# Substitutions in a nanobody against an archaeal UPF0292 protein

The target was LFW28031_02780, an archaeal UPF0292 protein, and the sequence used may be a single domain of it. The binder was a nanobody, numbered here sequentially along its chain rather than by an antibody scheme. All structures and binding effects below were computed, not measured in a laboratory.

Target sequence: MNTRTLEDMERLESIEEIILELQAFADTGAIIVVEGRRDVASLRSLGINGEIRLASQQPLLEFTEQLSKSGKKIIVLTDWDKRGGMMARKIIDDLLFYGIVANTDIRSRIGILVRKSIKDIESLNSYVSRMRYELGGFREV

Starting nanobody: QVQLVESGGGLVQAGGSLRLSCAASGFTDDDYREYWYRQAPGKEREWVAAIYSSDGDTEYADSVKGRFTISRDNAKNTVYLQMNSLKPEDTAVYYCYVRGTGSYWGQGTQVTVSA

Structure prediction before any mutation:
Amino acid sequence: MNTRTLEDMERLESIEEIILELQAFADTGAIIVVEGRRDVASLRSLGINGEIRLASQQPLLEFTEQLSKSGKKIIVLTDWDKRGGMMARKIIDDLLFYGIVANTDIRSRIGILVRKSIKDIESLNSYVSRMRYELGGFREV
Amino acid sequence: QVQLVESGGGLVQAGGSLRLSCAASGFTDDDYREYWYRQAPGKEREWVAAIYSSDGDTEYADSVKGRFTISRDNAKNTVYLQMNSLKPEDTAVYYCYVRGTGSYWGQGTQVTVSA
């Protein structure tokens, strides 16, 4: 097994740990915020249950006001591109106006691991699934 | 309905150039971004470049910086990828991707770079 394959296996393990953290947050009632419906499908395929809301369905101020009234922990998972980062910042700032601190740690930690290959949440499931397939042959018998 | 049509792929020798086009129709959002993705045989799709409608800003994957340029002709509603100094490792199907309130993929255009 070469050094590159070991690095990819460690990357996959790190991504899997973060996905388990996200699953745990969702299972305890946190609301996950994404940009669109295909992002939801991607997260569901990764085993993320619970409430996922779409930032694109209404004006952002109305959207964040509704989040502020939920009484739930908020996890922001917008895309890892320039626009997704600006959207995340806007949501964070609007929620802070209501005294709510959103979780952006999950987004940042996944992003560091995947941003060289993908920039959108929609692609996350197929990225992880491909890594699982390509690296699955290195598991010990 | 939204349609994305890529063109401009083909066979080219290493060191050569190609220009890809992605013509969009039916897309009405005014705040969106356009990417190029590529997929080599047996590999996962990888992001190549982005251009943003809001300010015309661009981003590039490290593997293509300095060789590829994404640009947009607003009058034609068309995005381009100028690919220079092509290498055999650039061989892939190149996909146009547009993200606004919805997301859309083109059918892809093949680029083959021979040694």

The site spanned helices and loops rich in charged residues. The target's acidic Glu35, Asp39, Asp79, Asp81, Asp120 and Glu122 lay near its basic Lys82, Arg83 and Lys119. The starting nanobody met this surface with its three binding loops, CDR1, CDR2 and CDR3, and part of its framework.

## Round 1: S54D

Ser54, in the binder's CDR2, had no steady contact with the target. With S54D applied, predicted binding was enhanced, and the substitution was kept.

Asp54 formed a salt bridge with the target's Arg83, which probably explained the gain. The binder's Asp31 lost its contacts with that arginine, and its Tyr37 lost a hydrogen bond to Asp120. Meanwhile, binder Arg33 settled against Asp81, and binder Glu44 paired with Arg11 while approaching the like-charged Asp8.

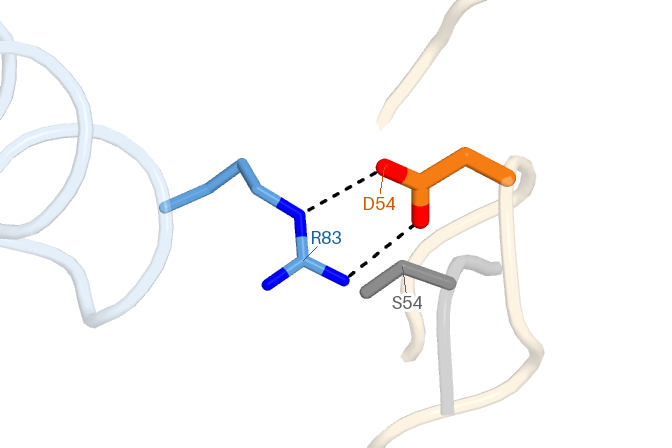
S54D beside the target's Arg83, with the old side chain in gray, the new one in orange and target residues in blue. In every panel, a dashed line is a polar contact in that particular model; the description keeps to bonds found in a majority of the models.

## Round 2: S103A

The binder's Ser103, in CDR3, hydrogen-bonded to the target's Glu122. Introduced into the best design so far, S103A greatly loosened modelled binding and was discarded.

Ala103 only grazed the target's Arg38 and Glu122. Alanine is serine without the hydroxyl, so the missing hydrogen bond to the carboxylate was the likely cause.

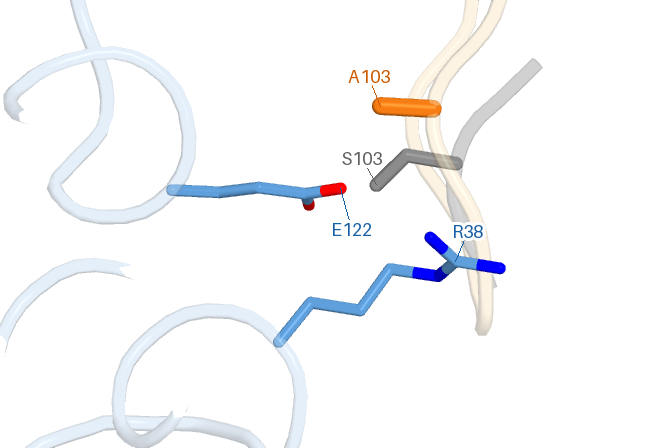
S103A with the target's Arg38 and Glu122.

## Round 3: R99L

Arg99, in the binder's CDR3, formed salt bridges with the target's Asp39, Asp79, Asp120 and Glu122, and rested against Asp120. R99L was predicted to be highly unfavorable for binding, so arginine stayed.

The variant could not be placed reliably on the target. Arginine spreads positive charge over a broad tip that can serve several carboxylates, and leucine presumably left them without a partner.

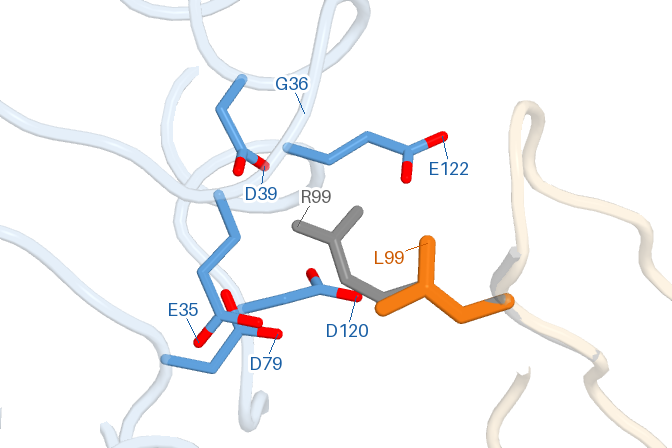
R99L overlaid on the earlier design's pose, with the target's Asp39, Asp79, Asp120 and Glu122.

## Round 4: Y35S

The binder's Tyr35, in CDR1, hydrogen-bonded to the target's Asp81 and lay against Asp81 and Lys119. For Y35S, computed binding was much weaker than in the best design so far, and the substitution was dropped.

No dependable binding arrangement emerged. Serine retains a hydroxyl, but it probably lacked both the reach to deliver it and the ring surface to cover Lys119.

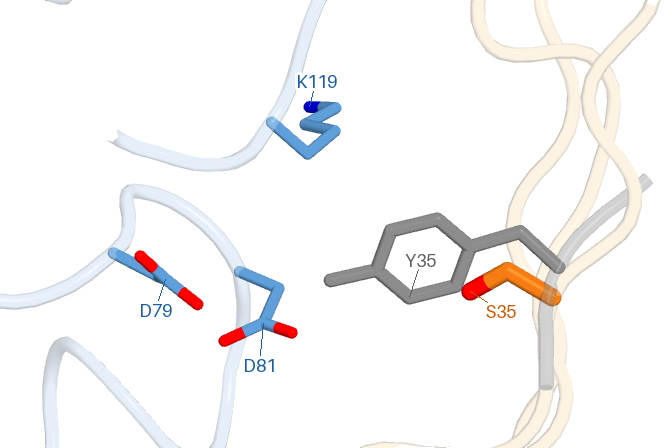
Y35S with the target's Asp79, Asp81 and Lys119.

## Round 5: R33K

Arg33, in the binder's CDR1, made salt bridges with the target's Glu35, Asp79 and Asp81 and pressed against Asp81. With R33K, expected affinity increased, and lysine was carried forward alongside Asp54.

Lys33 made the same contacts, so they did not explain the gain. Its compact charged tip may simply have fitted among the carboxylates more easily.

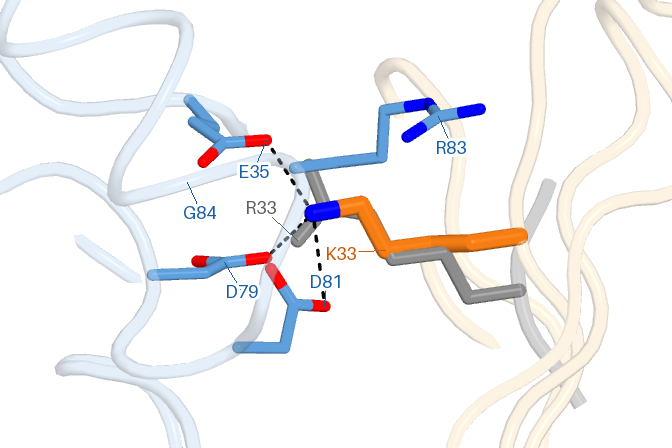
R33K with the target's Glu35, Asp79, Asp81 and Arg83.

## Round 6: K33F

The binder's new Lys33 paired with the target's Glu35, Asp79 and Asp81. With K33F applied, predicted binding was sharply reduced, and lysine was retained.

The modelled complex was too uncertain to interpret. Phenylalanine offers neither charge nor hydrogen-bond donors, which likely made it a poor neighbor for clustered acids.

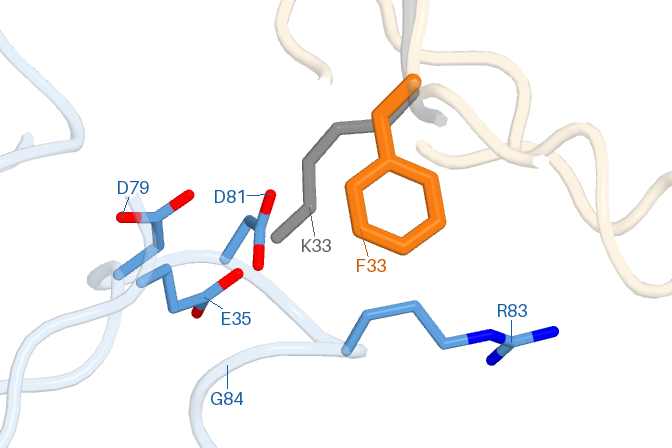
K33F overlaid on the earlier design's pose, with the target's Glu35, Asp79 and Asp81.

## Round 7: R99L

R99L was tried again, now with Lys33 present. The binder's Arg99 still bridged the target's Asp39, Asp79, Asp120 and Glu122, and lay against Asp79 and Asp120. The substitution severely loosened modelled binding and was rejected.

Once more there was no reliable placement, suggesting that Lys33 could not cover for a missing charge at position 99.

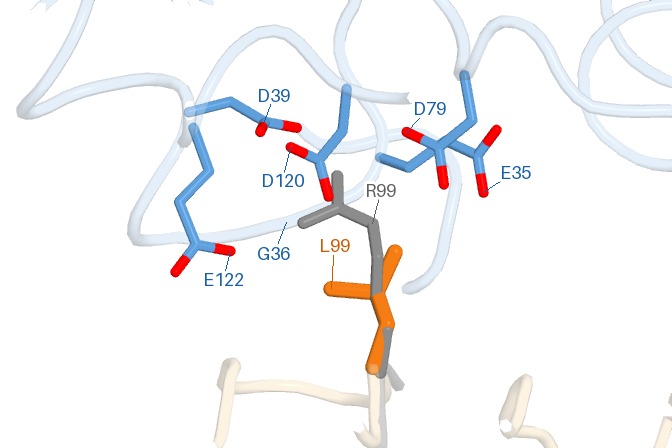
R99L overlaid on the earlier design's pose, with the target's Asp39, Asp79, Asp120 and Glu122.

## Round 8: Y52L

Tyr52, in the binder's CDR2, lay across the target's Asp81, Lys82 and Arg83. Y52L was predicted to be unfavorable for binding and was not kept.

Leu52 touched the same residues, and its backbone hydrogen-bonded to Arg83. However, binder Tyr35 no longer rested against Asp81, and binder Asp54 lost its salt bridge with Arg83. Leucine seemed to supply some packing without supporting its neighbors as the flat tyrosine ring had.

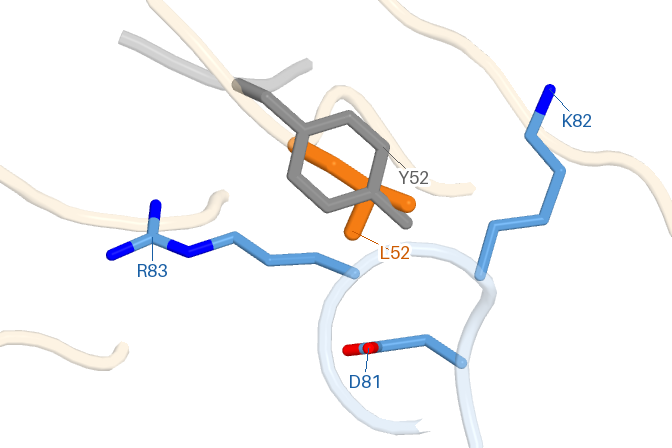
Y52L with the target's Asp81, Lys82 and Arg83.

## Round 9: G102V

The binder's Gly102, in CDR3, made only glancing contact with the target's Arg37. For G102V, computed binding improved over the best design so far, and Val102 joined Asp54 and Lys33.

Valine merely brushed Arg37 and Arg38. Binder Tyr35 lost its packing against Asp81, and binder Tyr97 lost its hydrogen bond to Glu122, so the contacts gave no clear explanation. Replacing a flexible glycine with a branched residue may have steadied the loop.

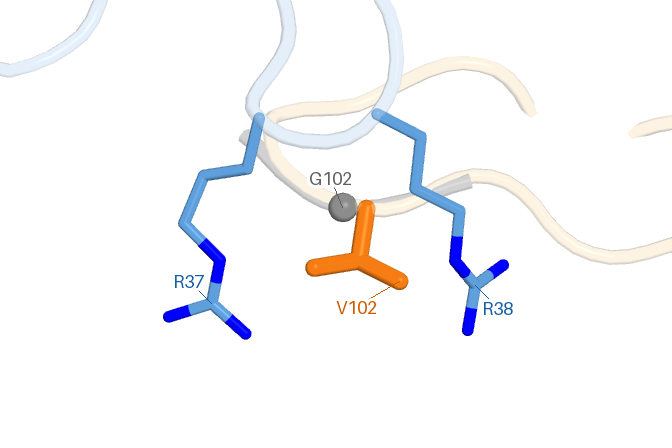
G102V with the target's Arg37 and Arg38.

## Round 10: K33N

The binder's Lys33 still held its salt bridges with the target's Glu35, Asp79 and Asp81. With K33N, expected affinity fell steeply, and the substitution was set aside.

Asn33 made only faint contact with Arg83. The binder also lost Tyr35's packing against Lys119, Asp57's salt bridge with Arg83 and Thr101's backbone hydrogen bond to Arg37. A short, neutral polar group apparently could not replace a long, charged one.

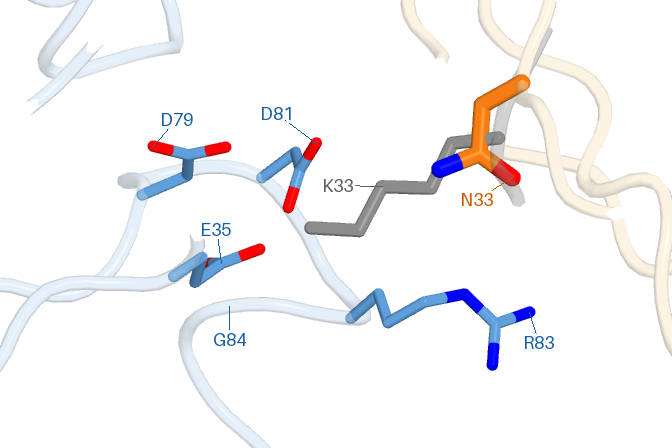
K33N with the target's Glu35, Asp79, Asp81 and Arg83.

## Round 11: Y35R

The binder's Tyr35 hydrogen-bonded to the target's Asp81 and leaned on Lys119. With Y35R applied, predicted binding was greatly reduced, so tyrosine remained.

Yet Arg35 formed salt bridges with Asp79, Asp81 and Asp120 and still touched Lys119. Binder Tyr97 regained its bond to Glu122, and binder Arg99 packed against Asp79. These contacts did not account for the loss. Perhaps Lys33 and Arg99 already satisfied the acids, and another positive charge beside the target's Lys119 was a poor trade for the ring.

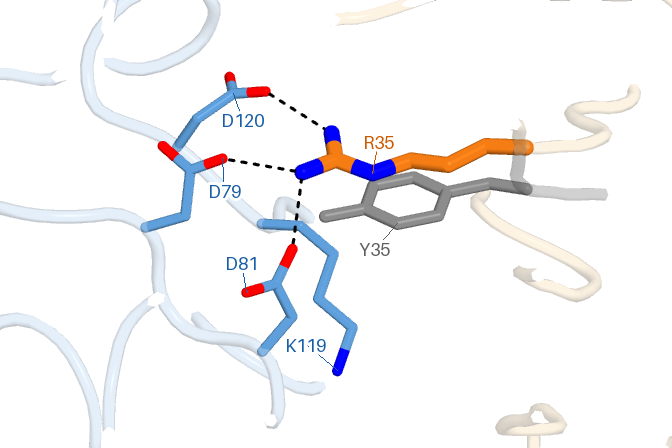
Y35R with the target's Asp79, Asp81, Lys119 and Asp120.

## Round 12: E59Y

Glu59, in the binder's CDR2, lay against the target's Lys82 and hydrogen-bonded to its backbone. Built into the best design so far, E59Y drastically loosened modelled binding and was discarded.

The variant found no convincing position on the target. Tyrosine removed a negative charge near the lysine and added bulk, and either could have been responsible.

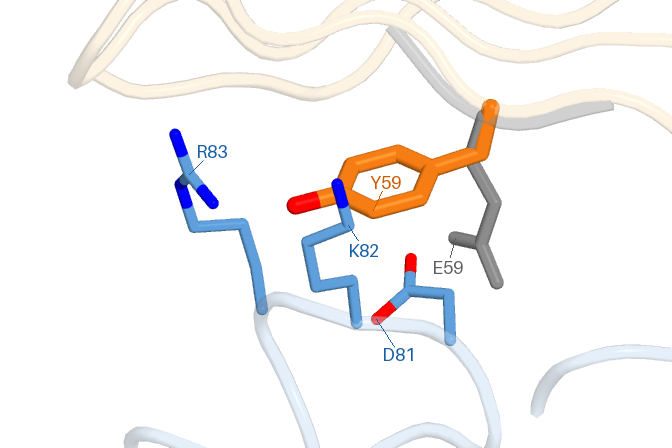
E59Y overlaid on the earlier design's pose, with the target's Asp81, Lys82 and Arg83.

## Round 13: Y35E

This substitution replaced the binder's Tyr35, partner of the target's Asp81 and Lys119, with glutamate. Y35E was predicted to be strongly unfavorable for binding and was dropped.

No trustworthy complex resulted. Glutamate might have paired with Lys119, but it removed the ring and probably faced repulsion from Asp79 and Asp81.

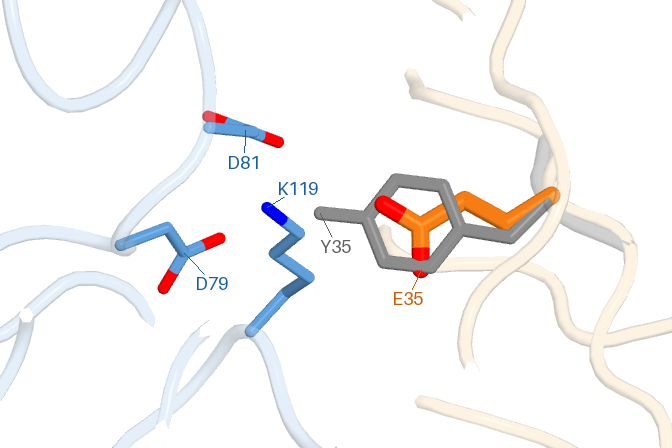
Y35E overlaid on the earlier design's pose, with the target's Asp79, Asp81 and Lys119.

## Round 14: Y52D

The binder's Tyr52 covered the target's Asp81, Lys82 and Arg83, and here also hydrogen-bonded to the Lys82 backbone. For Y52D, computed binding was far weaker than in the best design so far, and tyrosine stayed.

The variant's placement was uncertain. Although an acid had helped at position 54, aspartate here likely gave up a broad packing surface while bringing a like charge close to Asp81.

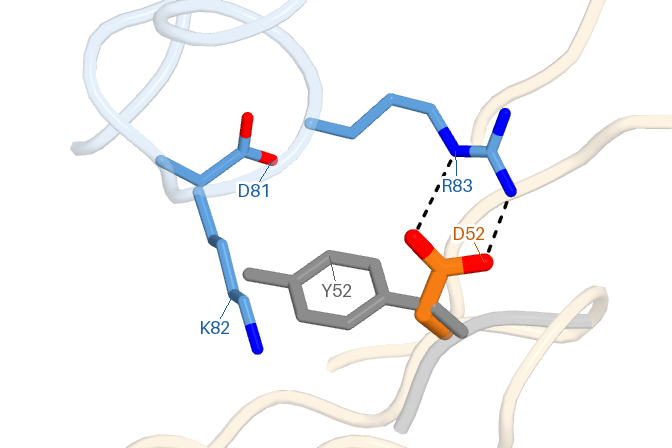
Y52D with the target's Asp81, Lys82 and Arg83.

## Round 15: Y35K

Lysine was next tried in place of the binder's Tyr35, which bonded to the target's Asp81 and rested on Lys119. With Y35K, expected affinity decreased greatly, and the substitution was rejected.

Lys35 formed a salt bridge with Asp81 but did not pack against Lys119, and binder Tyr97 again bonded to Glu122. In the framework, Glu44 lost its salt bridge with the target's Arg11, while Arg45 and Trp47 lost backbone hydrogen bonds to Ser117 and Lys116, respectively. Like the other replacements, this suggested that a polar or charged group could not stand in for tyrosine's ring and hydroxyl together.

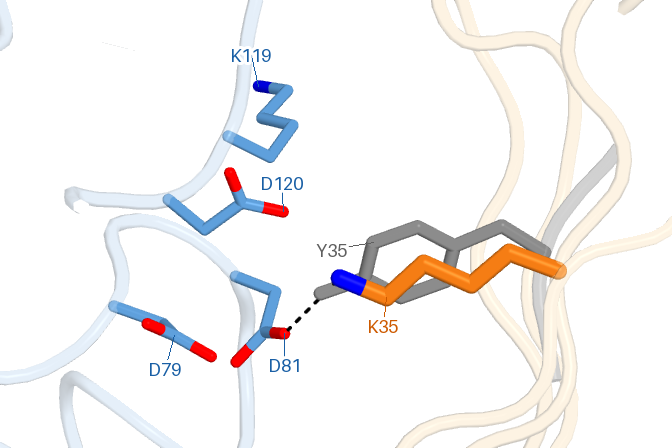
Y35K with the target's Asp79, Asp81, Lys119 and Asp120.

## Round 16: K33Y

The binder's Lys33 supplied positive charge to the target's Glu35, Asp79 and Asp81. With K33Y applied, predicted binding was heavily reduced, and lysine was kept.

There was no reliable model of the complex. Unlike phenylalanine, tyrosine can donate a hydrogen bond, but it shared with phenylalanine and asparagine the lack of charge that probably mattered most.

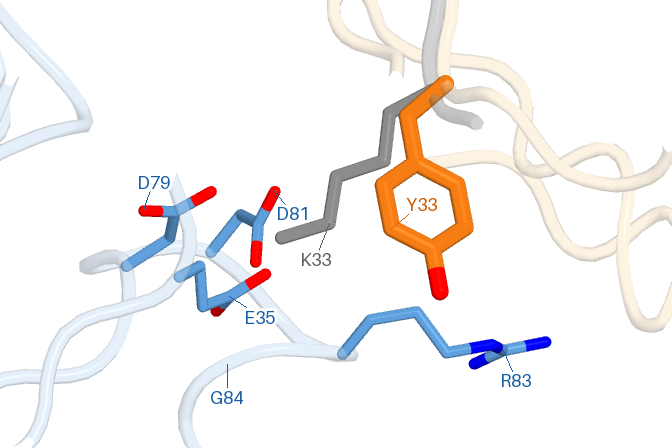
K33Y overlaid on the earlier design's pose, with the target's Glu35, Asp79 and Asp81.

## Round 17: E59W

The binder's Glu59 contacted the target's Lys82 through packing and a hydrogen bond to its backbone. Introduced into the best design so far, E59W greatly loosened modelled binding and was not retained.

Its position on the target was again unresolved. Both replacements tried here were large and uncharged, so crowding could not be distinguished from loss of the carboxylate.

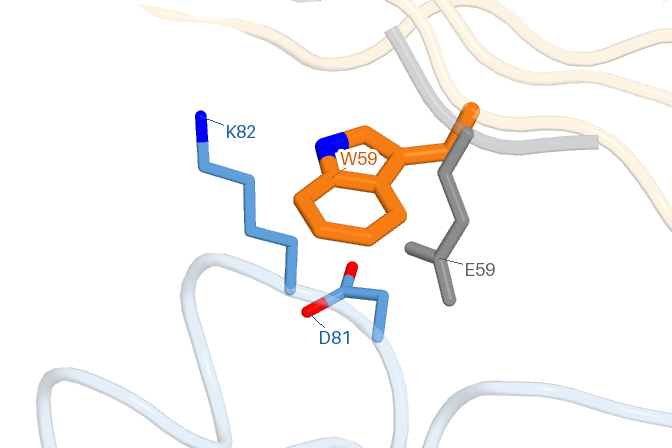
E59W with the target's Asp81 and Lys82.

## Round 18: Y52K

The binder's Tyr52 lay along the target's Asp81, Lys82 and Arg83 and bonded to the Lys82 backbone. Y52K was predicted to be very unfavorable for binding and was discarded.

No credible arrangement was found. Lysine may have been repelled by Lys82 and Arg83. With either charge faring worse than leucine, this position appeared to need a neutral packing surface.

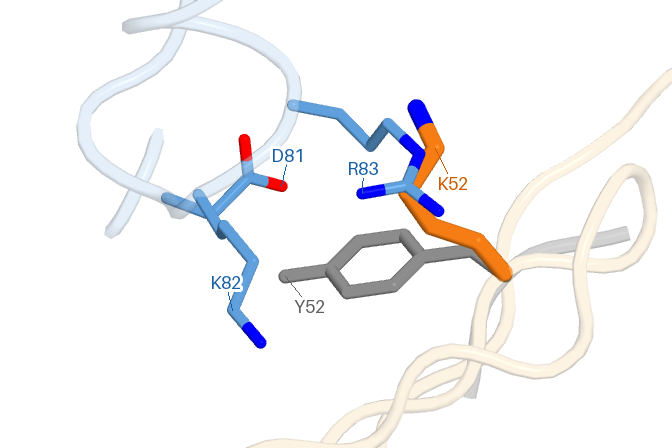
Y52K with the target's Asp81, Lys82 and Arg83.

## The resulting design and what the target favors

The best design overall carried S54D, R33K and G102V. It was predicted to bind far better than the starting nanobody, and its interface was modelled with confidence.

Final nanobody: QVQLVESGGGLVQAGGSLRLSCAASGFTDDDYKEYWYRQAPGKEREWVAAIYSDDGDTEYADSVKGRFTISRDNAKNTVYLQMNSLKPEDTAVYYCYVRGTVSYWGQGTQVTVSA

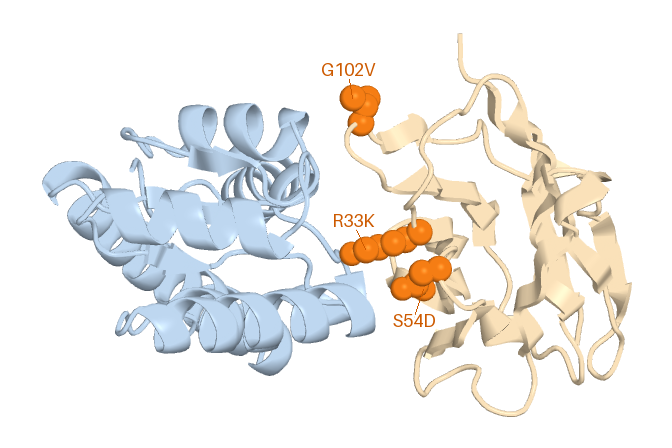
The whole final complex, with the target in pale blue, the binder in pale orange and side chains that differ from the start as orange spheres.

The predictions favored long, positively charged side chains facing the target's acids. Binder Lys33 served Glu35, Asp79 and Asp81, somewhat as arginine had but with better predicted binding, while binder Arg99 served Asp39, Asp79, Asp120 and Glu122. Nearby, position 103 favored a hydroxyl for Glu122. Position 102 preferred valine to glycine, possibly for loop shape.

Opposite the target's Lys82 and Arg83, the predictions favored an acidic CDR2. Asp54 and Glu59 were supported by direct comparisons. The binder's Asp55 and Asp57 also made salt bridges there but were not varied, nor were the framework contacts of Glu44, Arg45 and Trp47.

Between these charged groups, tyrosine outperformed every alternative tried at binder positions 35 and 52, where it combined packing with hydrogen bonding. The predictions argued against removing the positive charge at 33 or 99, putting bulky aromatics at 59, or trading either tyrosine for a smaller or charged residue, even one that made new salt bridges.